# Design review: a minibinder for a Frankia response regulator

The target is a putative two component system response regulator from Frankia.

Target sequence: MDAPTALVVDDNEMLRALLGRILCAEGFRVSAAGSVEEALLLDAAAHDVLLIDLRLGGRSGADLIDELRRIDPAVTARCLVLTGAAGLDPVPAGLPVVTKPFTADELVAAVREVLRVDRGHGADRRHEADRRHEADGGYEADGGYGADGG

Starting binder sequence: MEIKTITWEELAAFARARVRELRKGGAYLFIRDGERFQAVIALYRNKKGEPQSDLLLNRLDKRGETLRSQLYVIPP

A model of the two together, with the target as the first chain:
């Protein structure tokens, strides 16, 4: 179980193939879906990172993200939004974005950052909370009380 | 006014020849007579550490929707 998993959701078959090749070269196990329905059949919420195009034929990638939130609210920490060059599609708030067209380096950097932040939030939040609790125990925080507990 | 339309095959041949000479990836947009073509060149290292050049050639409509795509994998 060492390879991180990625799901690419985009209705352009050849772009999915390109993204798969780039990410596979970076060590990901890549699955690809051409629609919201196909992504859900592939158990999208179970992947380590999800690359989701906002335009998926008749449905929006935002609809997929909303569905995934209902399945697992933590999934948004693993989502990377792909959007067109004009940037006209609304991007769900707080999600990282890669604008098409992009270079391989830009894609990989964005995917790696999503993976780093998500895993850091899960594991490091526990460890950071423990460290902060110990470090803050002698101080302040202003707050002084609930914050000190964390 | 003479209207010239580059064929898909001509554009693909031109783009593939140029990819072998490029050292940096990028995207190139060609707009002629209402037709929009986009060549997206991805340069990266494959699993063996070798340089890899992939070309995604797109024909777009006026709204930017993809009408045709083809991926070309250029050998290392």
């Amino acid at each position: 179980m060492d390879a991180p998993t990625a799901l690419v959701v985009d209705d352009n078959e050849m772009l999915r193939a390109l993204l798969g090749r780039i990410l596979c070269a970076e060590g990901f196990r890549v699955s690809a879906a051409g629609s919201v329905e196909e992504a859900l059949l592939l158990d999208a919420a179970a992947h380590d990172v999800l690359l989701i195009d906002l335009r998926l034929g008749g449905r929006s990638g935002a609809d997929l993200i909303d569905e995934l939130r209902r399945i697992d609210p933590a999934v948004t920490a693993r989502c990377l939004v792909l959007t067109g060059a004009a940037g006209l599609d609304p991007v769900p708030a707080g999600l990282p974005v890669v604008t098409k067209p992009f270079t391989a380096d830009e894609l990989v950097a964005a995917v790696r950052e999503v993976l780093r932040v998500d895993r850091g939030h899960g594991a490091d939040r526990r460890h950071e909370a423990d460290r902060r609790h110990e470090a803050d125990g002698g101080y302040e925080a202003d707050g002084g009380y609930g914050a000190d507990g964390g | 006014m003479e209207i010239k339309t580059i064929t898909w095959e001509e554009l693909a041949a031109f783009a593939r020849a140029r990819v072998r000479e490029l050292r940096k990836g990028g995207a190139y947009l060609f707009i002629r007579d209402g037709e929009r073509f986009q060549a997206v060149i991805a340069l990266y290292r494959n699993k063996k550490g070798e340089p890899q050049s992939d070309l995604l050639l797109n024909r777009l409509d006026k709204r930017g929707e993809t009408l045709r795509s083809q991926l070309y994998v250029i050998p290392p």

All structures and binding effects described here are computed predictions, not measurements.

## The binder's N-terminus and the strands facing target Met14 and Arg21

The first mutant, M1P, replaces the binder's N-terminal methionine, which has no steady contact with the target. Predicted binding is essentially unchanged. Proline makes no lasting contact either, which probably explains the indifference, and the starting design remains the incumbent.

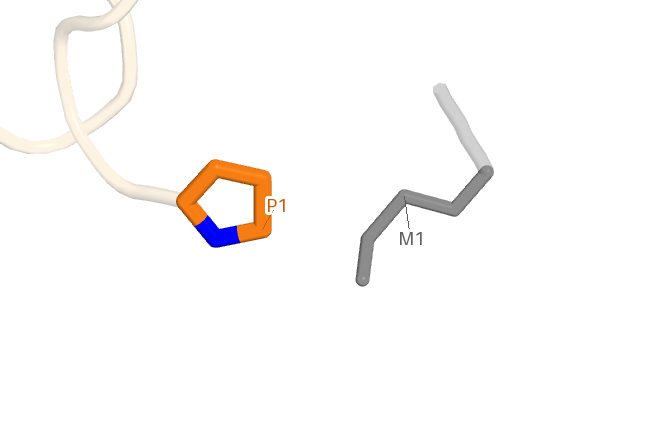
M1P, with the old binder laid onto the new pose, shows the old side chain in gray and the new in orange; target residues, blue in close-ups, are too distant to appear. Dashes in these pictures mark polar contacts in a single prediction; the text follows the consensus of the predictions, so the two can differ.

L71T alters a leucine on binder strand 4 that rests against target Met14, Ala17 and Leu18. Computed binding goes down sharply. The mutant cannot be placed on the target with confidence; threonine is probably too short and polar to cover this hydrophobic patch.

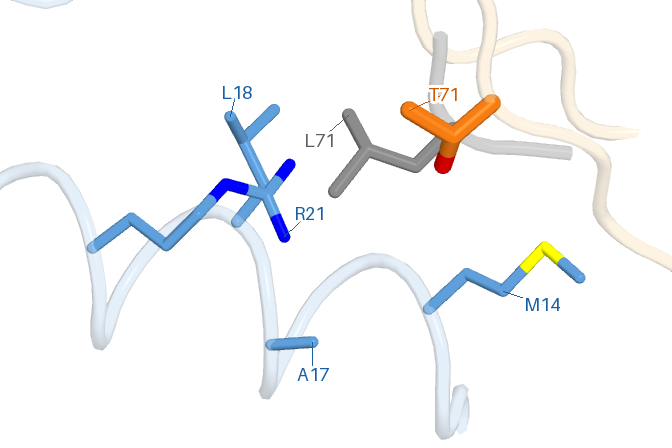
L71T is shown with target Met14, Ala17, Leu18 and Arg21.

On the same strand, S69H replaces a serine that hydrogen-bonds to target Asn12 and lies against Met14. The result is a large predicted loss. No reliable pose emerges, suggesting that the bulkier ring cannot stand in for the small hydroxyl.

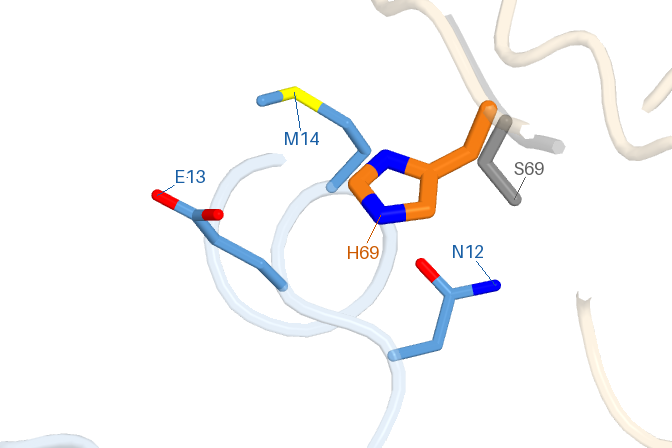
S69H is shown with target Asn12, Glu13 and Met14.

L71I exchanges the leucine over target Met14, Ala17 and Leu18 for its isomer. It is predicted to destabilize the complex severely, leaving the binder's placement uncertain. Hydrophobicity alone seems insufficient: isoleucine branches closer to the backbone and may fit the target helix less well.

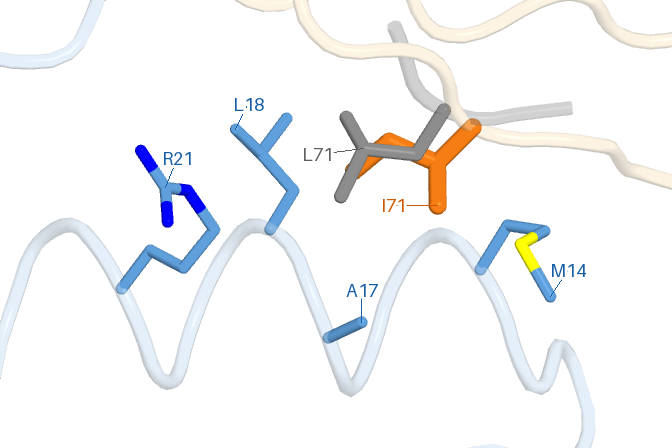
L71I, laid onto the earlier design's pose, appears with target Met14, Ala17, Leu18 and Arg21.

Q52E puts a negative charge on binder strand 3, where the glutamine only grazes target Arg21. The mutant underperforms badly in silico and yields no trustworthy pose. An acid near arginine looks attractive, and the contacts do not explain the loss. One possibility is repulsion from binder Asp54, which already forms a salt bridge with that arginine.

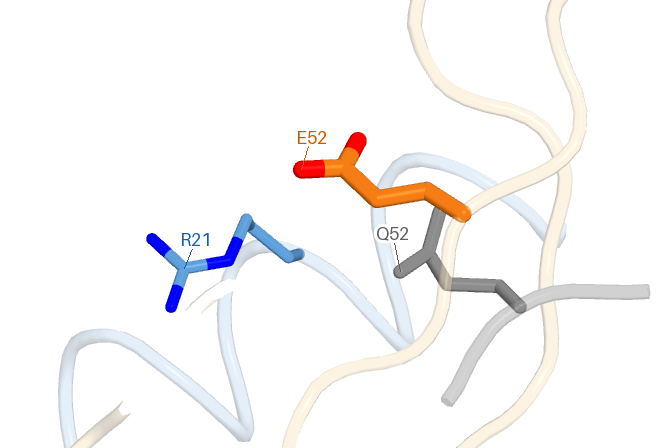
Q52E is shown with target Arg21.

S69I substitutes a branched hydrocarbon for the serine that meets target Asn12 and Met14. Predicted binding is greatly reduced, with no dependable arrangement of the chains. Isoleucine might suit a neighboring methionine, but the missing hydrogen bond and added bulk probably outweigh that.

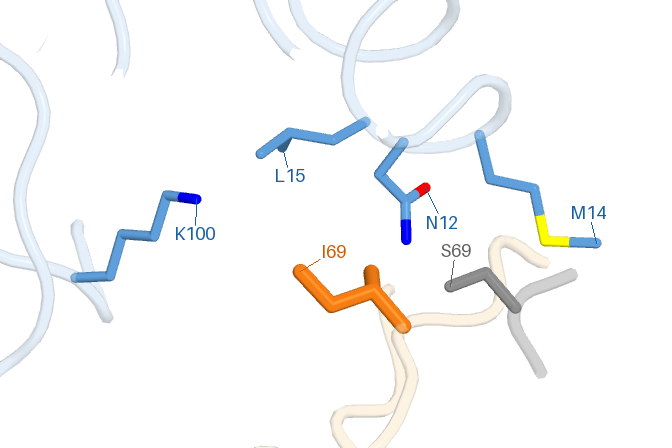
S69I is shown with target Asn12, Met14, Leu15 and Lys100.

S69W brings the largest side chain to the same serine's place beside target Asn12 and Met14. The predicted loss is again large, and the pose unresolved. Three chemically different, larger replacements fare alike, which suggests a need for small size, the hydroxyl, or both.

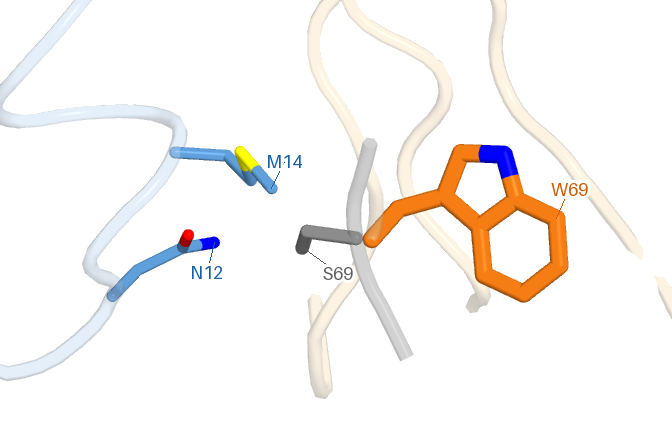
S69W is shown with target Asn12 and Met14.

L71N places an amide of roughly leucine's shape where the leucine covers target Met14, Ala17 and Leu18. Computed binding falls steeply, and no convincing complex forms. Taken with threonine and isoleucine, this implies that the site needs both leucine's shape and its nonpolar surface. The starting design is still the incumbent.

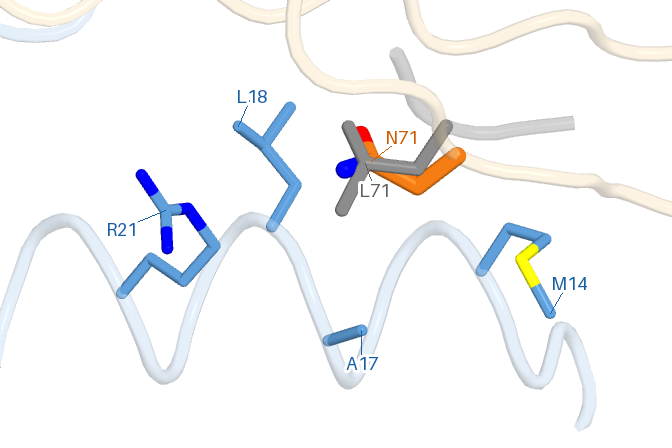
L71N, laid onto the earlier design's pose, appears with target Met14, Ala17, Leu18 and Arg21.

## The middle of the sheet and its surroundings

R63N changes a binder loop arginine that has no persistent contact with the target. The mutant outperforms the incumbent by a wide margin in silico and takes its place. Asn63 does not engage the target either, so contacts offer no explanation. Asparagine readily adopts turn conformations and may favor a useful loop shape.

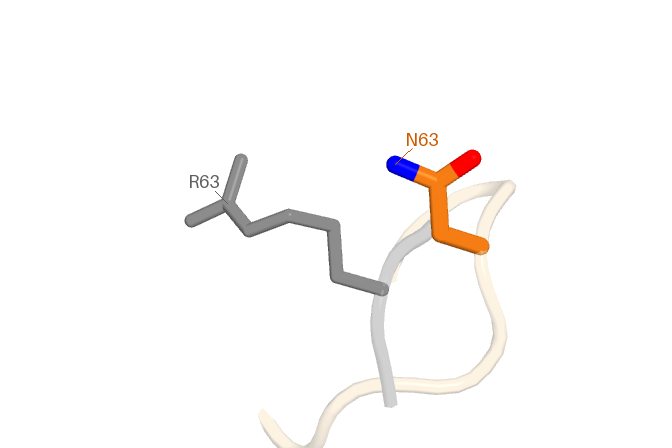
R63N is shown with no target residue near enough to draw.

With Asn63 carried forward, L56S shortens a leucine on binder strand 3 that nestles against target Met14, Leu15 and Leu18. Predicted binding is much reduced, and the binder has no reliable placement. Serine presumably leaves these hydrophobic side chains poorly covered.

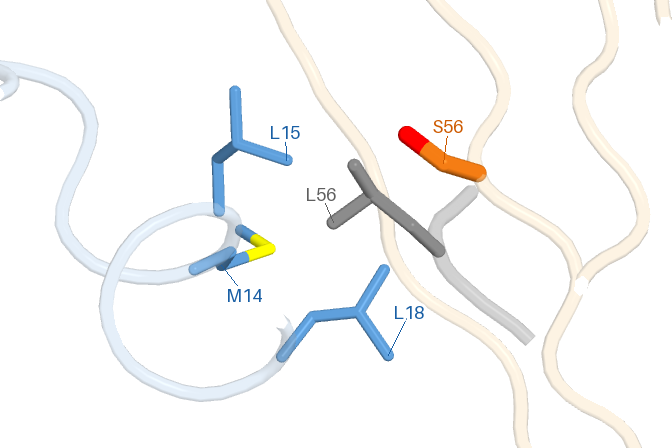
L56S is shown with target Met14, Leu15 and Leu18.

E2W replaces a glutamate near the binder's N-terminus that just brushes target Met14. Computed binding goes down. The pose shifts and tryptophan finds no steady partner, so its large ring apparently adds no useful packing.

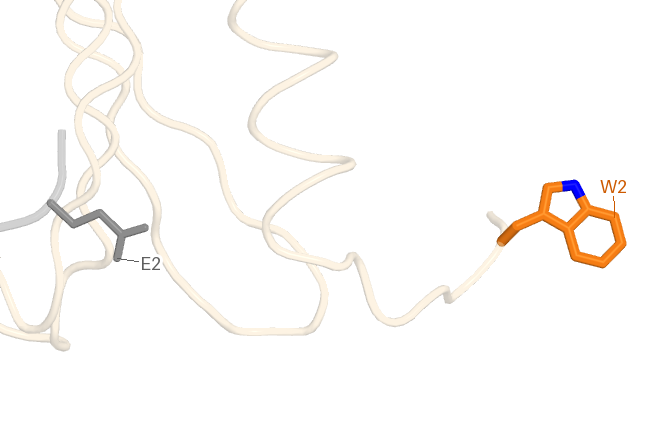
E2W, with the old binder laid onto the new pose, has no target residue near enough to draw.

N46R lengthens an asparagine on binder strand 2 that is in marginal contact with target Ala25. It is predicted to destabilize the complex. Arginine makes the same faint contact, so it may add charge and flexibility without any compensating interaction.

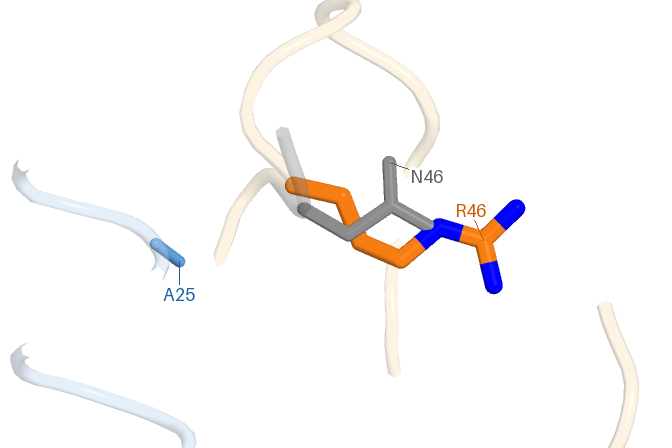
N46R, with the old binder laid onto the new pose, appears beside target Ala25.

E65W replaces the glutamate on binder strand 4 that forms a salt bridge with target Arg55. A large predicted loss follows. Tryptophan lies against Arg55, and binder Ala42 gains contact with target Leu18, but this packing seems a poor substitute for the charge pair.

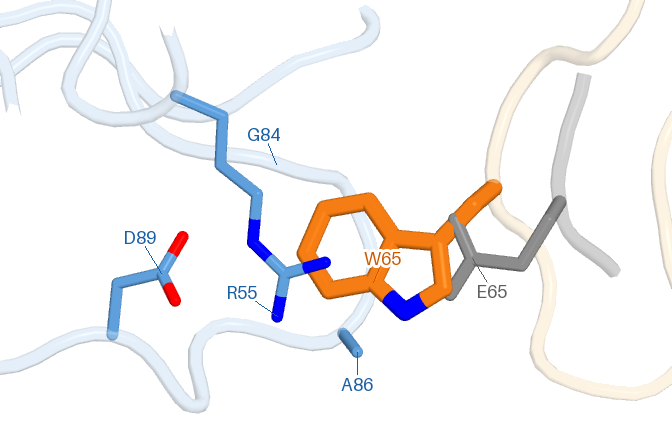
E65W is shown with target Arg55, Gly84, Ala86 and Asp89.

Q70Y changes the glutamine between binder Ser69 and Leu71, which only skims target Met14. The mutant underperforms in silico. Tyrosine still hardly reaches Met14, while the pose shifts, binder Met1 meets target Pro101, and binder Tyr44 hydrogen-bonds to target Arg21. These additions do not account for the loss, though the shifted fit may be poorer overall.

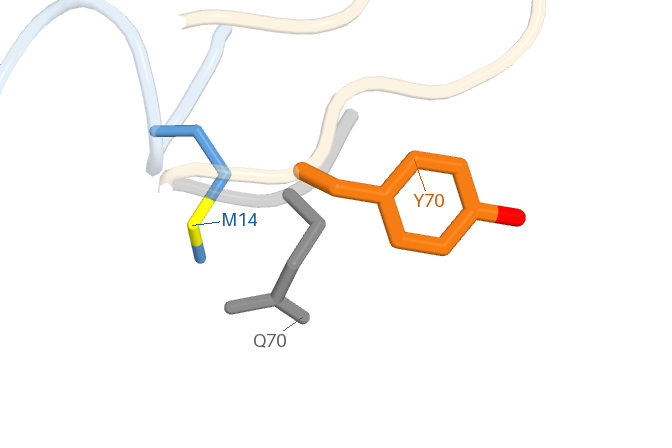
Q70Y is shown with target Met14.

## The target's Pro101 loop and the binder's helix

Q38M replaces a glutamine on binder strand 2 that lightly touches target Pro101. Predicted binding is reduced. Methionine settles against the proline in a shifted pose, and binder Ala42 picks up target Leu18. The closer packing may come at the cost of the original alignment or of a useful polar amide.

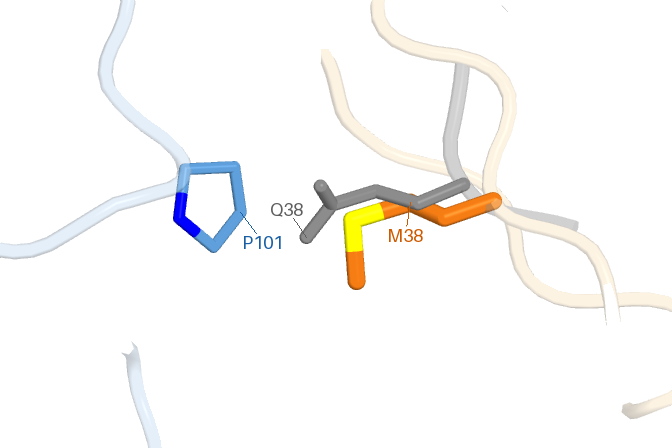
Q38M, with the old binder laid onto the new pose, appears beside target Pro101.

E9R reverses the charge of a glutamate in binder helix 1 that makes no sustained target contact. It is predicted to stabilize the complex, and this mutant, which also carries R63N, becomes the incumbent. Arg9 has no steady target contact either, so the cause is unclear. Long-range attraction to the net negative target is one possibility, and a steadier binder fold is another.

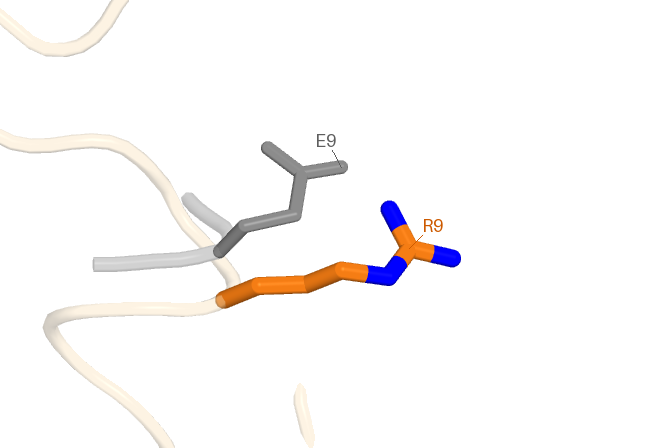
E9R is shown with no target residue near enough to draw.

Q38W puts an indole in place of binder Gln38, which in the current incumbent sits against target Pro101. Computed binding drops sharply. Tryptophan reaches target Leu15, Lys100 and Pro101, while binder Ala27 gains target Phe102 and binder Val40 gains target Leu18. Binder Met1 leaves its contacts in the incumbent, target Glu13, Met14 and Ala17, for Pro101. As with Q38M, a more hydrophobic residue may disturb the surrounding fit, and the mutation is not kept.

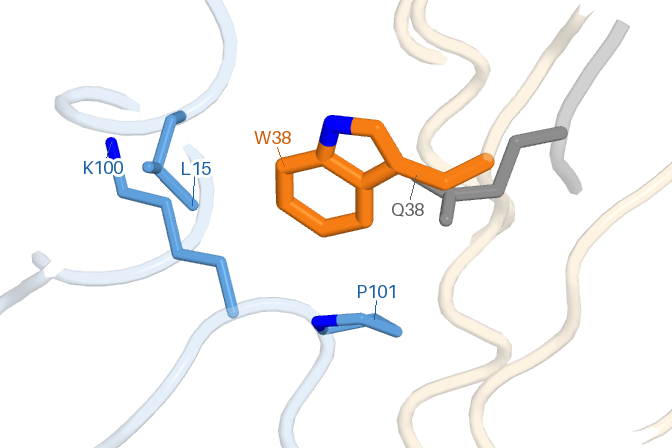
Q38W is shown with target Leu15, Lys100 and Pro101.

## The interface as a whole

The best design is E9R/R63N, which far outperforms the start in silico and has a confidently predicted interface.

Final binder sequence: MEIKTITWRELAAFARARVRELRKGGAYLFIRDGERFQAVIALYRNKKGEPQSDLLLNRLDKNGETLRSQLYVIPP

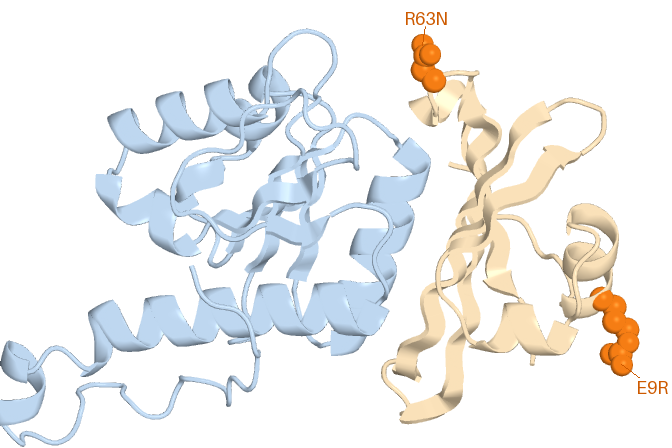
The final complex shows the target in pale blue and the binder in pale orange, with the E9R/R63N side chains as orange spheres.

The predictions favor a binder sheet that covers the target helix around Met14 and Leu18, with leucines at binder positions 56 and 71. Beside them, they favor a small hydrogen-bonding serine at 69 for target Asn12 and an acidic residue at 65 for target Arg55. Every replacement tried at these four positions brings a large predicted loss.

Other modelled contacts are untested by mutation. Binder Asp54 pairs with target Arg21 and touches Leu18, binder Tyr44 lies across target Arg21, Ile22, Ala25 and Ala104, and binder Lys47 meets target Cys24 and Ala25. Binder Ala27 and Val40 supply compact nonpolar surfaces for target Pro101.

At the margins, the predictions favor keeping binder Glu2, Gln38, Asn46, Gln52 and Gln70. They argue against an acid at 52, arginine at 46, and large hydrophobic residues at 2, 38 or 70, even when these add contacts. Both predicted gains come from residues with no steady target contact, so the favored approach is to preserve the contact face, retain binder Arg9 and Asn63, and explore the scaffold around it.